# Fitting a nanobody to excinuclease ABC subunit C

The site on this bacterial protein, excinuclease ABC subunit C, posed a problem of shape. Helices, a strand and flexible loops brought nonpolar side chains together with exposed backbone and a few charges, and a nanobody had to meet them all at once. Nothing was measured in a laboratory: both the structures and the outcomes were computed predictions.

Target, possibly a single domain of the protein: MITQMQEKQIRSGSIAGWWVYLLRLKDNSLYCGITNDPERRLKQHNQGTASRYTRTRLPAQMVFKAPCPDRPAALKLEKQIKGLKKIQKEIMVKSGRLPTFLSEAK

Starting nanobody: QVQLQESGGGLVQAGGSLRLSCAASGNISSILSMGWYRQAPGKEREFVAAIYFLGLTLYADSVKGRFTISRDNAKNTVYLQMNSLKPEDTAVYYCASNMGEYWGQGTQVTVSS

In silico complex, binder last:
């Protein structure tokens, strides 16, 4: 019954090593970063030890995260997210849906 | 819950091509990325390619220039075009959403020399 255990392992096994995340800060702004451990990173932010920008705007809440296979991938996705207009980031946080302009280029 | 269904695997000669498809259904609004992973006998599962909601495509170094990932949003389907196939590409190919939140059952690709 190796196949059933292998299927169970595949379904339960995440292979993401990195994440891009957004924090909602006290002043209602959004902060974008990357990490290999979202829970630890959120704690670091809320302890005031992660970023000069966020430590004056605590508490922070993680409101979005997207898994990536490695750090280079997370950096590329972070760059794309940082390039979004404010309204696009807010739609992304609220719904998790892609902005419509990304559905296709014709 | 998201369901993923792969198709397009098979036997092909080295240097040949195959196109894999993965159709997504269920709670598709939760999908931020879709991708392909592969596992050869006796080896660990490895990343092949992914496409993200903002259009970013990612490839493992071993497949860059040979494989192309694309998406048809109207069909909620992702494709992997595999060209210049090598015996080393022989594996079960798995579709995954969000880097392994949900997995397909896999499709066998066998590349003969």
């Amino acid at each position: 019954m190796i196949t059933q255990m292998q299927e169970k392992q595949i379904r339960s096994g995440s292979i993401a090593g990195w994440w891009v995340y957004l924090l909602r800060l006290k002043d209602n702004s959004l902060y974008c970063g990357i990490t290999n451990d979202p829970e630890r990173r959120l704690k670091q932010h809320n302890q005031g030890t992660a970023s000069r920008y966020t430590r004056t705007r605590l508490p922070a809440q993680m409101v979005f995260k997207a898994p990536c296979p490695d750090r280079p991938a997370a950096l590329k996705l972070e760059k794309q997210i940082k390039g979004l207009k404010k309204i696009q980031k807010e739609i992304m946080v609220k719904s998790g849906r892609l902005p419509t302009f990304l559905s296709e280029a014709k | 819950q998201v369901q993923l269904q792969e198709s397009g695997g098979g036997l092909v000669q080295a240097g040949g091509s195959l196109r894999l498809s993965c159709a997504a259904s269920g709670n598709i609004s939760s999908i931020l990325s879709m991708g392909w992973y592969r596992q050869a006998p006796g080896k660990e599962r490895e990343f092949v390619a992914a496409i993200y909601f903002l259009g970013l495509t990612l490839y493992a170094d071993s497949v860059k220039g040979r494989f192309t990932i694309s998406r048809d949003n109207a069909k909620n389907t992702v494709y992997l075009q595999m060209n210049s196939l090598k015996p080393e590409d022989t594996a079960v190919y798995y579709c995954a959403s969000n880097m392994g939140e949900y997995w397909g059952q896999g499709t066998q690709v066998t590349v003969s020399s």

Numbering ran sequentially along each chain, without an antibody numbering scheme. Every swap was made in the binder, on the running best, which at first was the starting design.

## The target's strand and neighboring helix

Introduced into the binder, L32F+Y52H+M99F was a large setback for predicted binding. Binder L32 had rested on target F64 and A66, and M99 on target P67, C68 and P69. Binder Y52 had hydrogen-bonded to the target's P67 backbone while touching C68 and L77. No reliable pose emerged. Two added rings may have crowded this short stretch, though no swap could be blamed alone.

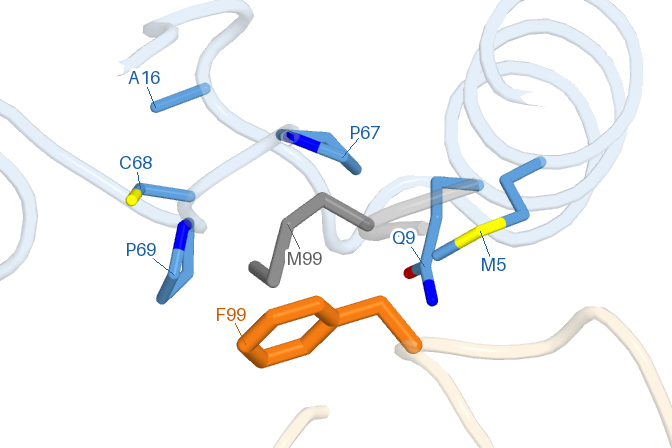
M99F near target A16, P67, C68 and P69, with the old side chain gray, the new one orange and target residues blue. Each close-up shows one of several predicted models, with close polar atoms joined by dashes; the description keeps to bonds found in a majority of the models.

For Y52R+L56G+N98Y, the model gave severely impaired binding and no dependable complex. Arginine brought charge to the largely nonpolar contacts of Y52, and glycine removed the side chain that had lain against target K76 and L77. Binder N98 had only grazed target P67.

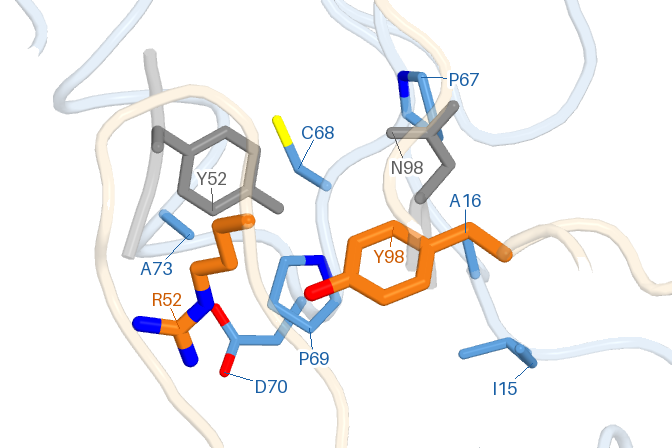
Y52R and N98Y near target P67, C68, P69 and A73.

L32F+L56I+L58F was predicted to destabilize the complex greatly. The three binder leucines had covered target F64 and A66, K76 and L77, and P69 and A73, respectively. Their replacements were also hydrophobic, yet the binder could not be placed with confidence, suggesting that shape mattered as well as greasiness.

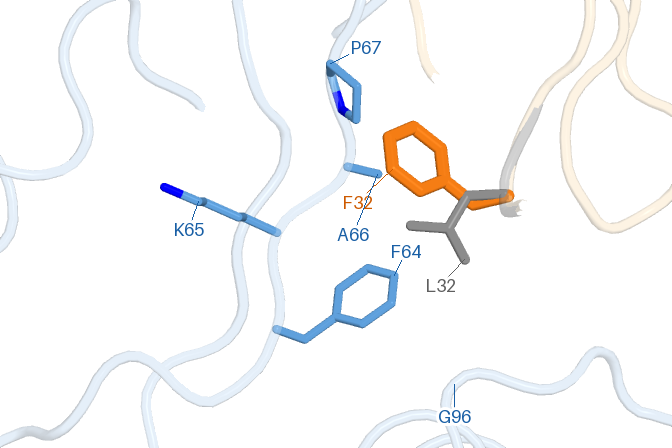
L32F, laid onto the earlier pose, beside target F64, A66 and P67.

Once L32R+Y52K+G100S was in the sequence, predicted affinity was far lower, and the pose was unresolved. Two positive charges replaced side chains that had covered target F64, A66, C68 and L77, where shedding their water would probably be costly. Binder G100 had merely brushed target R11.

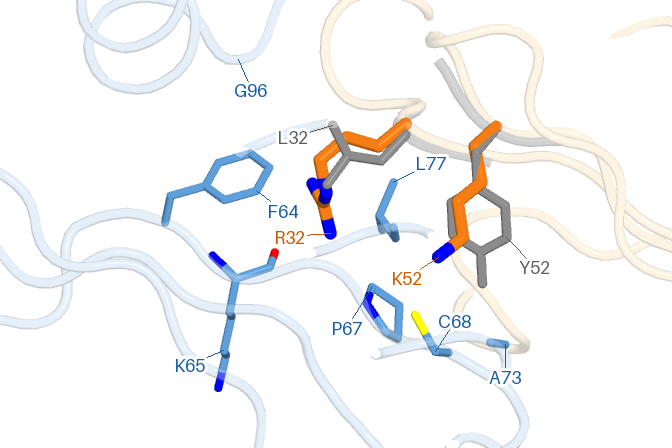
L32R and Y52K, laid onto the earlier pose, near target F64, P67, C68 and L77.

The design carrying Y52F+M99I fell far short of the running best in predicted binding. Phenylalanine lacked the hydroxyl that had reached the target's P67 backbone, and a stiff, branched isoleucine replaced the pliable methionine along target P67 to P69. Without a trustworthy pose, the two effects could not be separated.

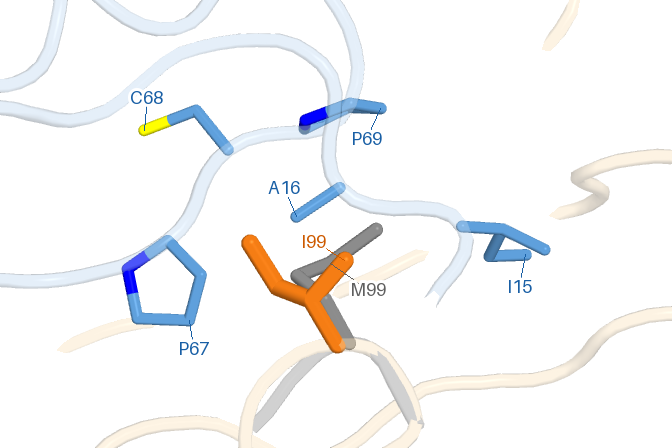
M99I, laid onto the earlier pose, beside target I15, A16 and P67 to P69.

## Between the target's helices and its tail

F53W+L58R+G100K was a major setback for modelled binding, leaving no convincing complex. Binder F53 had nestled among target F64, L77, I81, M92 and L98, a hydrophobic pocket that tryptophan may have overfilled. Arginine also put charge where L58 had met target P69 and A73, and lysine added more near target R11.

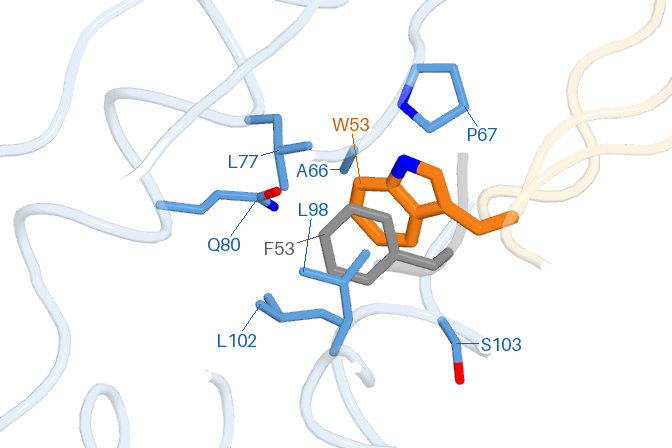
F53W among target L77, Q80, L98 and L102.

The prediction for L32F+L54I+E101R was sharply impaired binding, with the pose uncertain. Binder L54 had fitted against target Q80, I81 and L84, and isoleucine moved its branch closer to the backbone. The charge at binder 101 was reversed near target R11. This was also the third heavy loss involving L32F, which cast suspicion on a ring beside target F64 and A66.

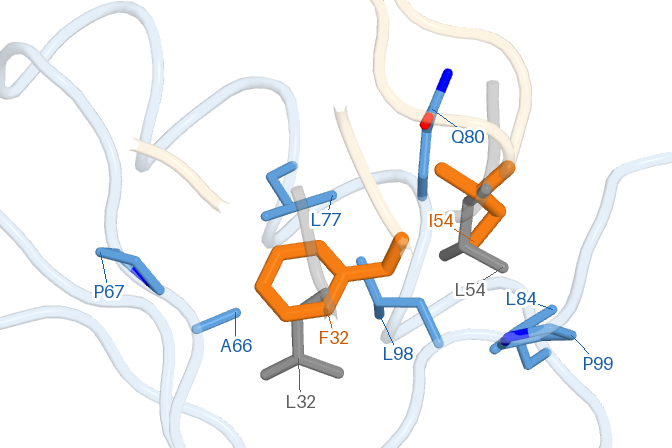
L54I and L32F with target A66, P67, Q80 and L84.

I31F+Y52F strongly destabilized the computed complex, and no credible pose remained. Binder I31 had made no lasting contact, so the one obvious casualty was the hydrogen bond from Y52 to target P67. Whether that caused the loss was unclear.

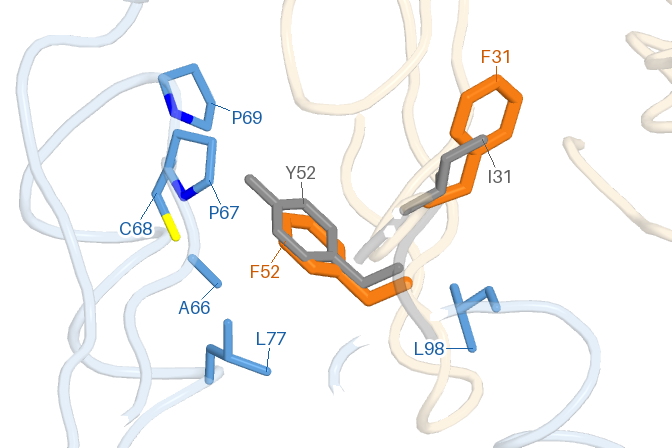
Y52F and I31F near target P67, C68, L77 and L98.

With I31F+L32I+T57K in place, predicted affinity was higher. Binder I32 kept the contacts with target F64 and A66 and added P67, while F31 lightly touched target L98 and F101. Binder K57, like the threonine before it, had no stable partner. Elsewhere, binder F53 gained target P99 and binder N73 gained target E104. A compact branched side chain seemed to suit the strand, although the credit was shared. This design became the running best.

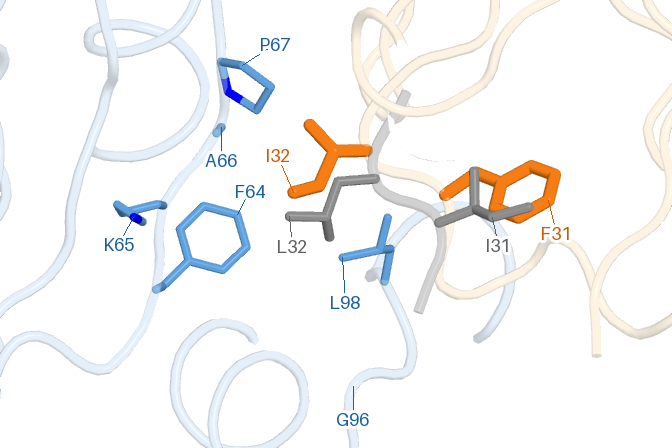
L32I and I31F beside target F64, A66, P67 and L98.

The design carrying S30G+F53Y+L58F greatly underperformed the running best in predicted binding. The pose shifted, and Y53 lay along target L98 to T100 without the contacts F53 had made with I81 and M92. Its hydroxyl may have been unwelcome in that nonpolar pocket. Binder F58 exchanged target P69 for K76, and G30 only skimmed target R97. Binder L56 gained target Q80, but I32, Y52 and L54 each lost a partner.

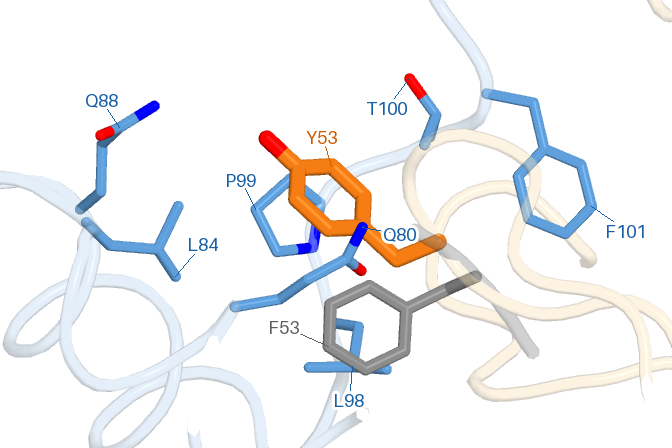
F53Y near target L84, L98, P99 and T100.

F31L+Y52S+L54F dealt a large setback to predicted binding and left the pose undetermined. Serine was probably too short to replace the ring against target C68 and L77, while phenylalanine added bulk against target Q80, I81 and L84. Binder F31 had made only light contacts.

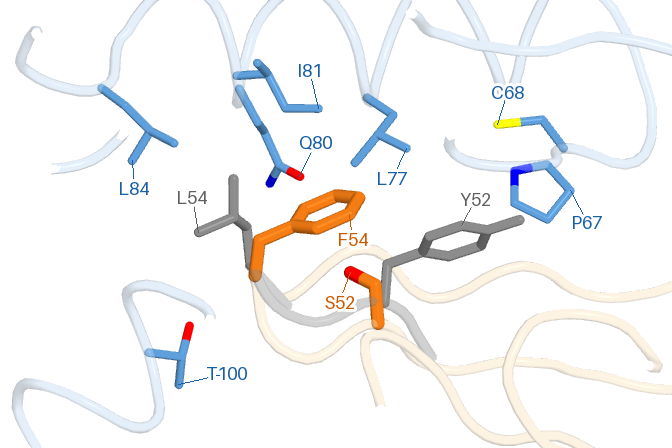
L54F and Y52S, laid onto the earlier pose, near target C68, L77, Q80, I81 and L84.

## The loops bordering the site

For S29N+S30G+E101V, modelled binding was heavily impaired. Binder S29 had formed a backbone-to-backbone hydrogen bond with target L98, whereas N29 merely grazed target G96 and R97. Binder G30 and V101 made only glancing contacts, and the recently gained contacts with target P67, P99 and E104 disappeared. Glycine may have loosened the binder's CDR1 loop.

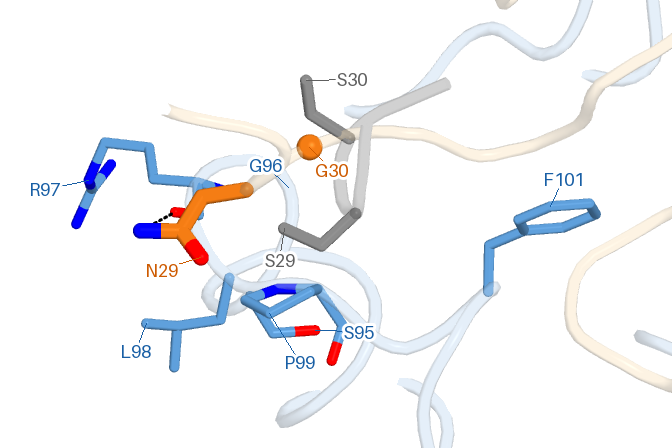
S29N and S30G beside target S95, G96, R97 and L98.

Y52F+M99I, now on the newer running best, was again predicted to destabilize the complex greatly. Binder F52 kept target C68 and L77 but lost the hydrogen bond to P67. Binder I99 retained target P67 and P69, added I15, A16 and C68, and formed a backbone hydrogen bond with I15. These broader contacts did not explain so large a loss.

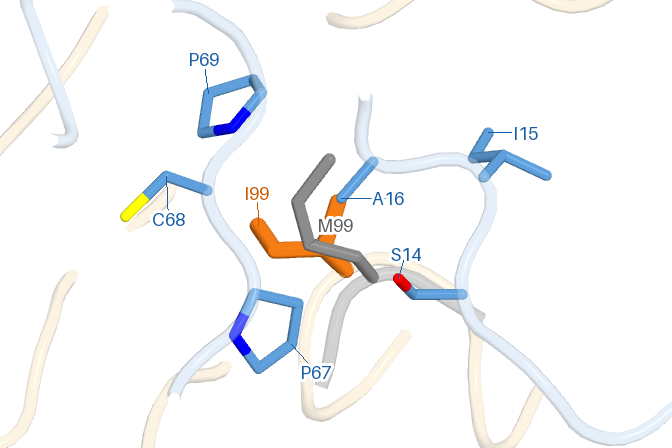
M99I beside target I15, A16, P67, C68 and P69.

Once S30N+M34I was in the sequence, expected affinity rose. Binder N30 only brushed target L98, and position 34 made no sustained contact before or after. The pose shifted, bringing binder L54 onto target P99 and taking binder N73 off target E104. Direct contacts offered little explanation, so the effect may have come through loop shape. Both swaps were carried forward.

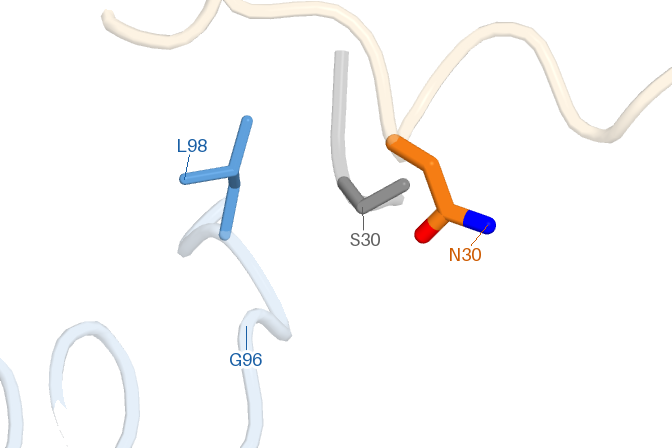
S30N near target G96 and L98.

## The target surface beneath CDR2

The design carrying F53E+L54Y+G55Y trailed the running best by a wide margin in predicted binding, with no reliable pose. Glutamate put a negative charge where F53 had met target F64, I81, M92, L98 and P99. Tyrosines enlarged both L54, which had lain against target Q80, I81, L84 and P99, and G55, close to target F101. Buried charge and crowding were both plausible causes.

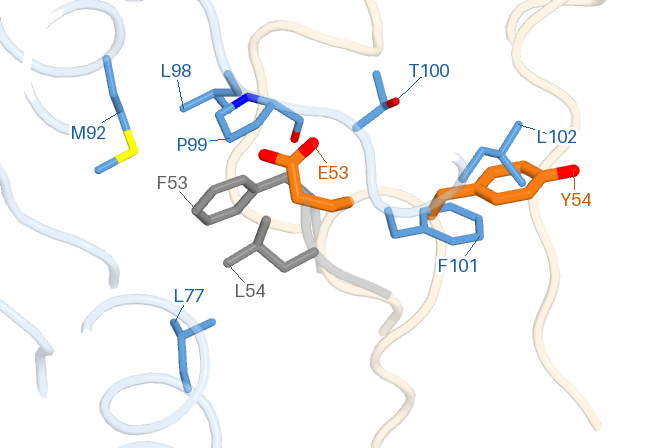
L54Y and F53E, laid onto the earlier pose, near target M92, L98, P99 and F101.

Introduced together, S29T+Y52F+L58V improved predicted binding. Binder T29 settled onto target T100, which serine had only grazed. Binder F52 gave up the hydrogen bond to target P67 but kept C68 and L77 and added P69, just as the smaller V58 released P69 and retained A73. Binder N73 also gained a hydrogen bond to the target's F101 backbone. Y52F had appeared in three losing designs, so its effect seemed to depend on its company. This design became the running best.

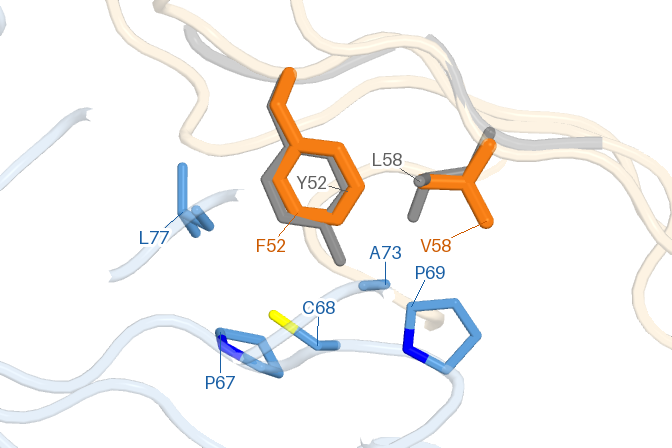
Y52F and L58V beside target P67, C68, P69, A73 and L77.

For F52I+F53R+L54S, the model gave drastically impaired binding and no settled complex. Binder F52 had covered target C68, P69 and L77, F53 had filled the pocket by target I81 and M92, and L54 had reached target L84. A smaller, a charged and a polar replacement probably dismantled this continuous hydrophobic surface.

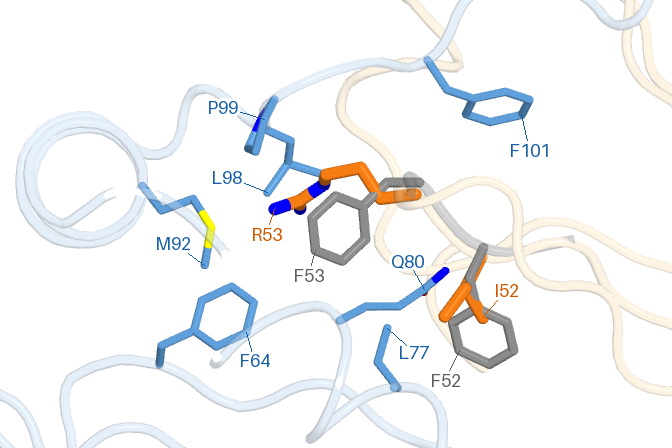
F53R and F52I, laid onto the earlier pose, near target F64, L77, M92 and L98.

T29V+F53L+K57R was predicted to destabilize the complex severely. Binder V29 still touched target T100, but L53 kept only target L98, losing I81, M92 and P99. Binder K57 had by then formed a salt bridge with target E104, which arginine did not maintain. As the pose shifted, binder L54 left target I81 and L84, and I32 exchanged target P67 for L98. Leucine seemed too small to fill the pocket.

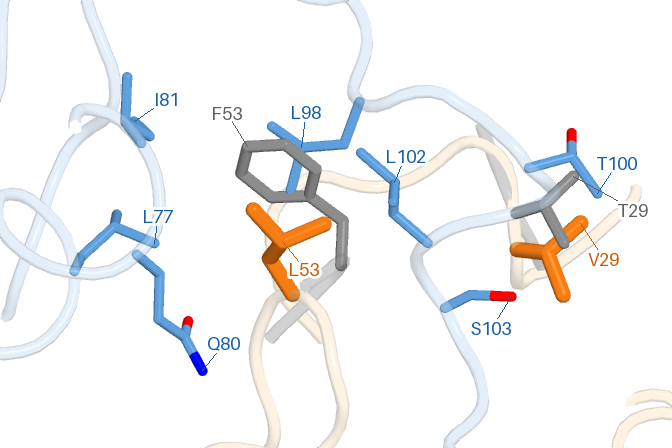
F53L and T29V near target L77, I81, L98 and T100.

With T29S+F52Y+K57R in the sequence, predicted affinity was essentially unchanged. Binder Y52 regained its hydrogen bond to target P67 and released P69. Binder S29 left target T100, the salt bridge to target E104 vanished, and binder N73 lost its bond to target F101. Those contacts were either modest contributors or offset by the restored bond. K57R was tolerated here, which pointed toward F53L in the preceding loss. The running best was kept.

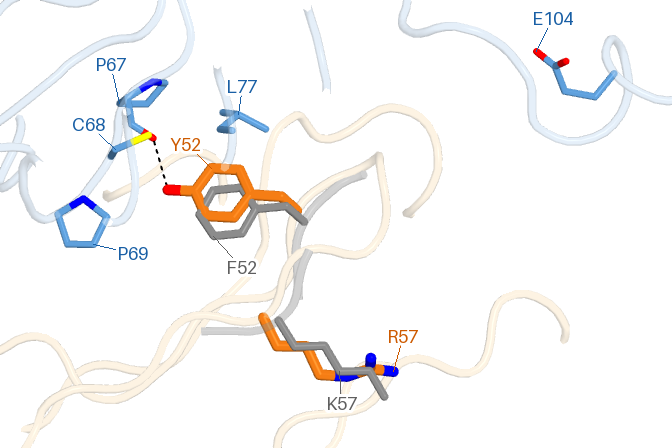
F52Y and K57R with target P67, C68, P69, L77 and E104.

## What the site asked of a binder

The best design combined I31F+L32I+T57K, S30N+M34I and S29T+Y52F+L58V. Its interface was modelled with confidence, and its predicted binding far exceeded that of the start.

Final nanobody: QVQLQESGGGLVQAGGSLRLSCAASGNITNFISIGWYRQAPGKEREFVAAIFFLGLKVYADSVKGRFTISRDNAKNTVYLQMNSLKPEDTAVYYCASNMGEYWGQGTQVTVSS

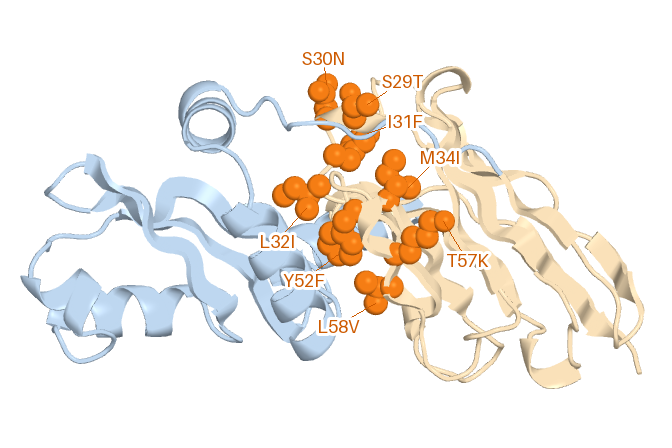
The whole final complex, with the target pale blue, the binder pale orange and side chains that differ from the start as orange spheres.

The predictions favored a closely fitted hydrophobic CDR2. At its center, binder F53 lay against target I81, M92, L98 and P99, flanked by L54 on target Q80, I81 and L84 and L56 on target K76 and L77. Every design that replaced one of these three fared much worse, though always with other swaps present. Binder 52 was best served by phenylalanine or tyrosine over target C68 and L77, and binder 58 by valine or leucine against target A73.

Along the target's strand, the predictions favored compact isoleucine at binder 32, against F64, A66 and P67, and flexible methionine at 99, against P67 to P69. Binder framework residues Y37 and W103 covered target I15. The peripheral contacts of binder T29, K57 and N73 with the target's tail appeared more negotiable.

The predictions argued against charge at the nonpolar contacts, rings at binder 32, 54, 58 or 99, glycine at 30 or 56, and any change to the size or polarity of F53. Hydrophobic character alone was not enough, since the side chain also had to have a shape that fitted.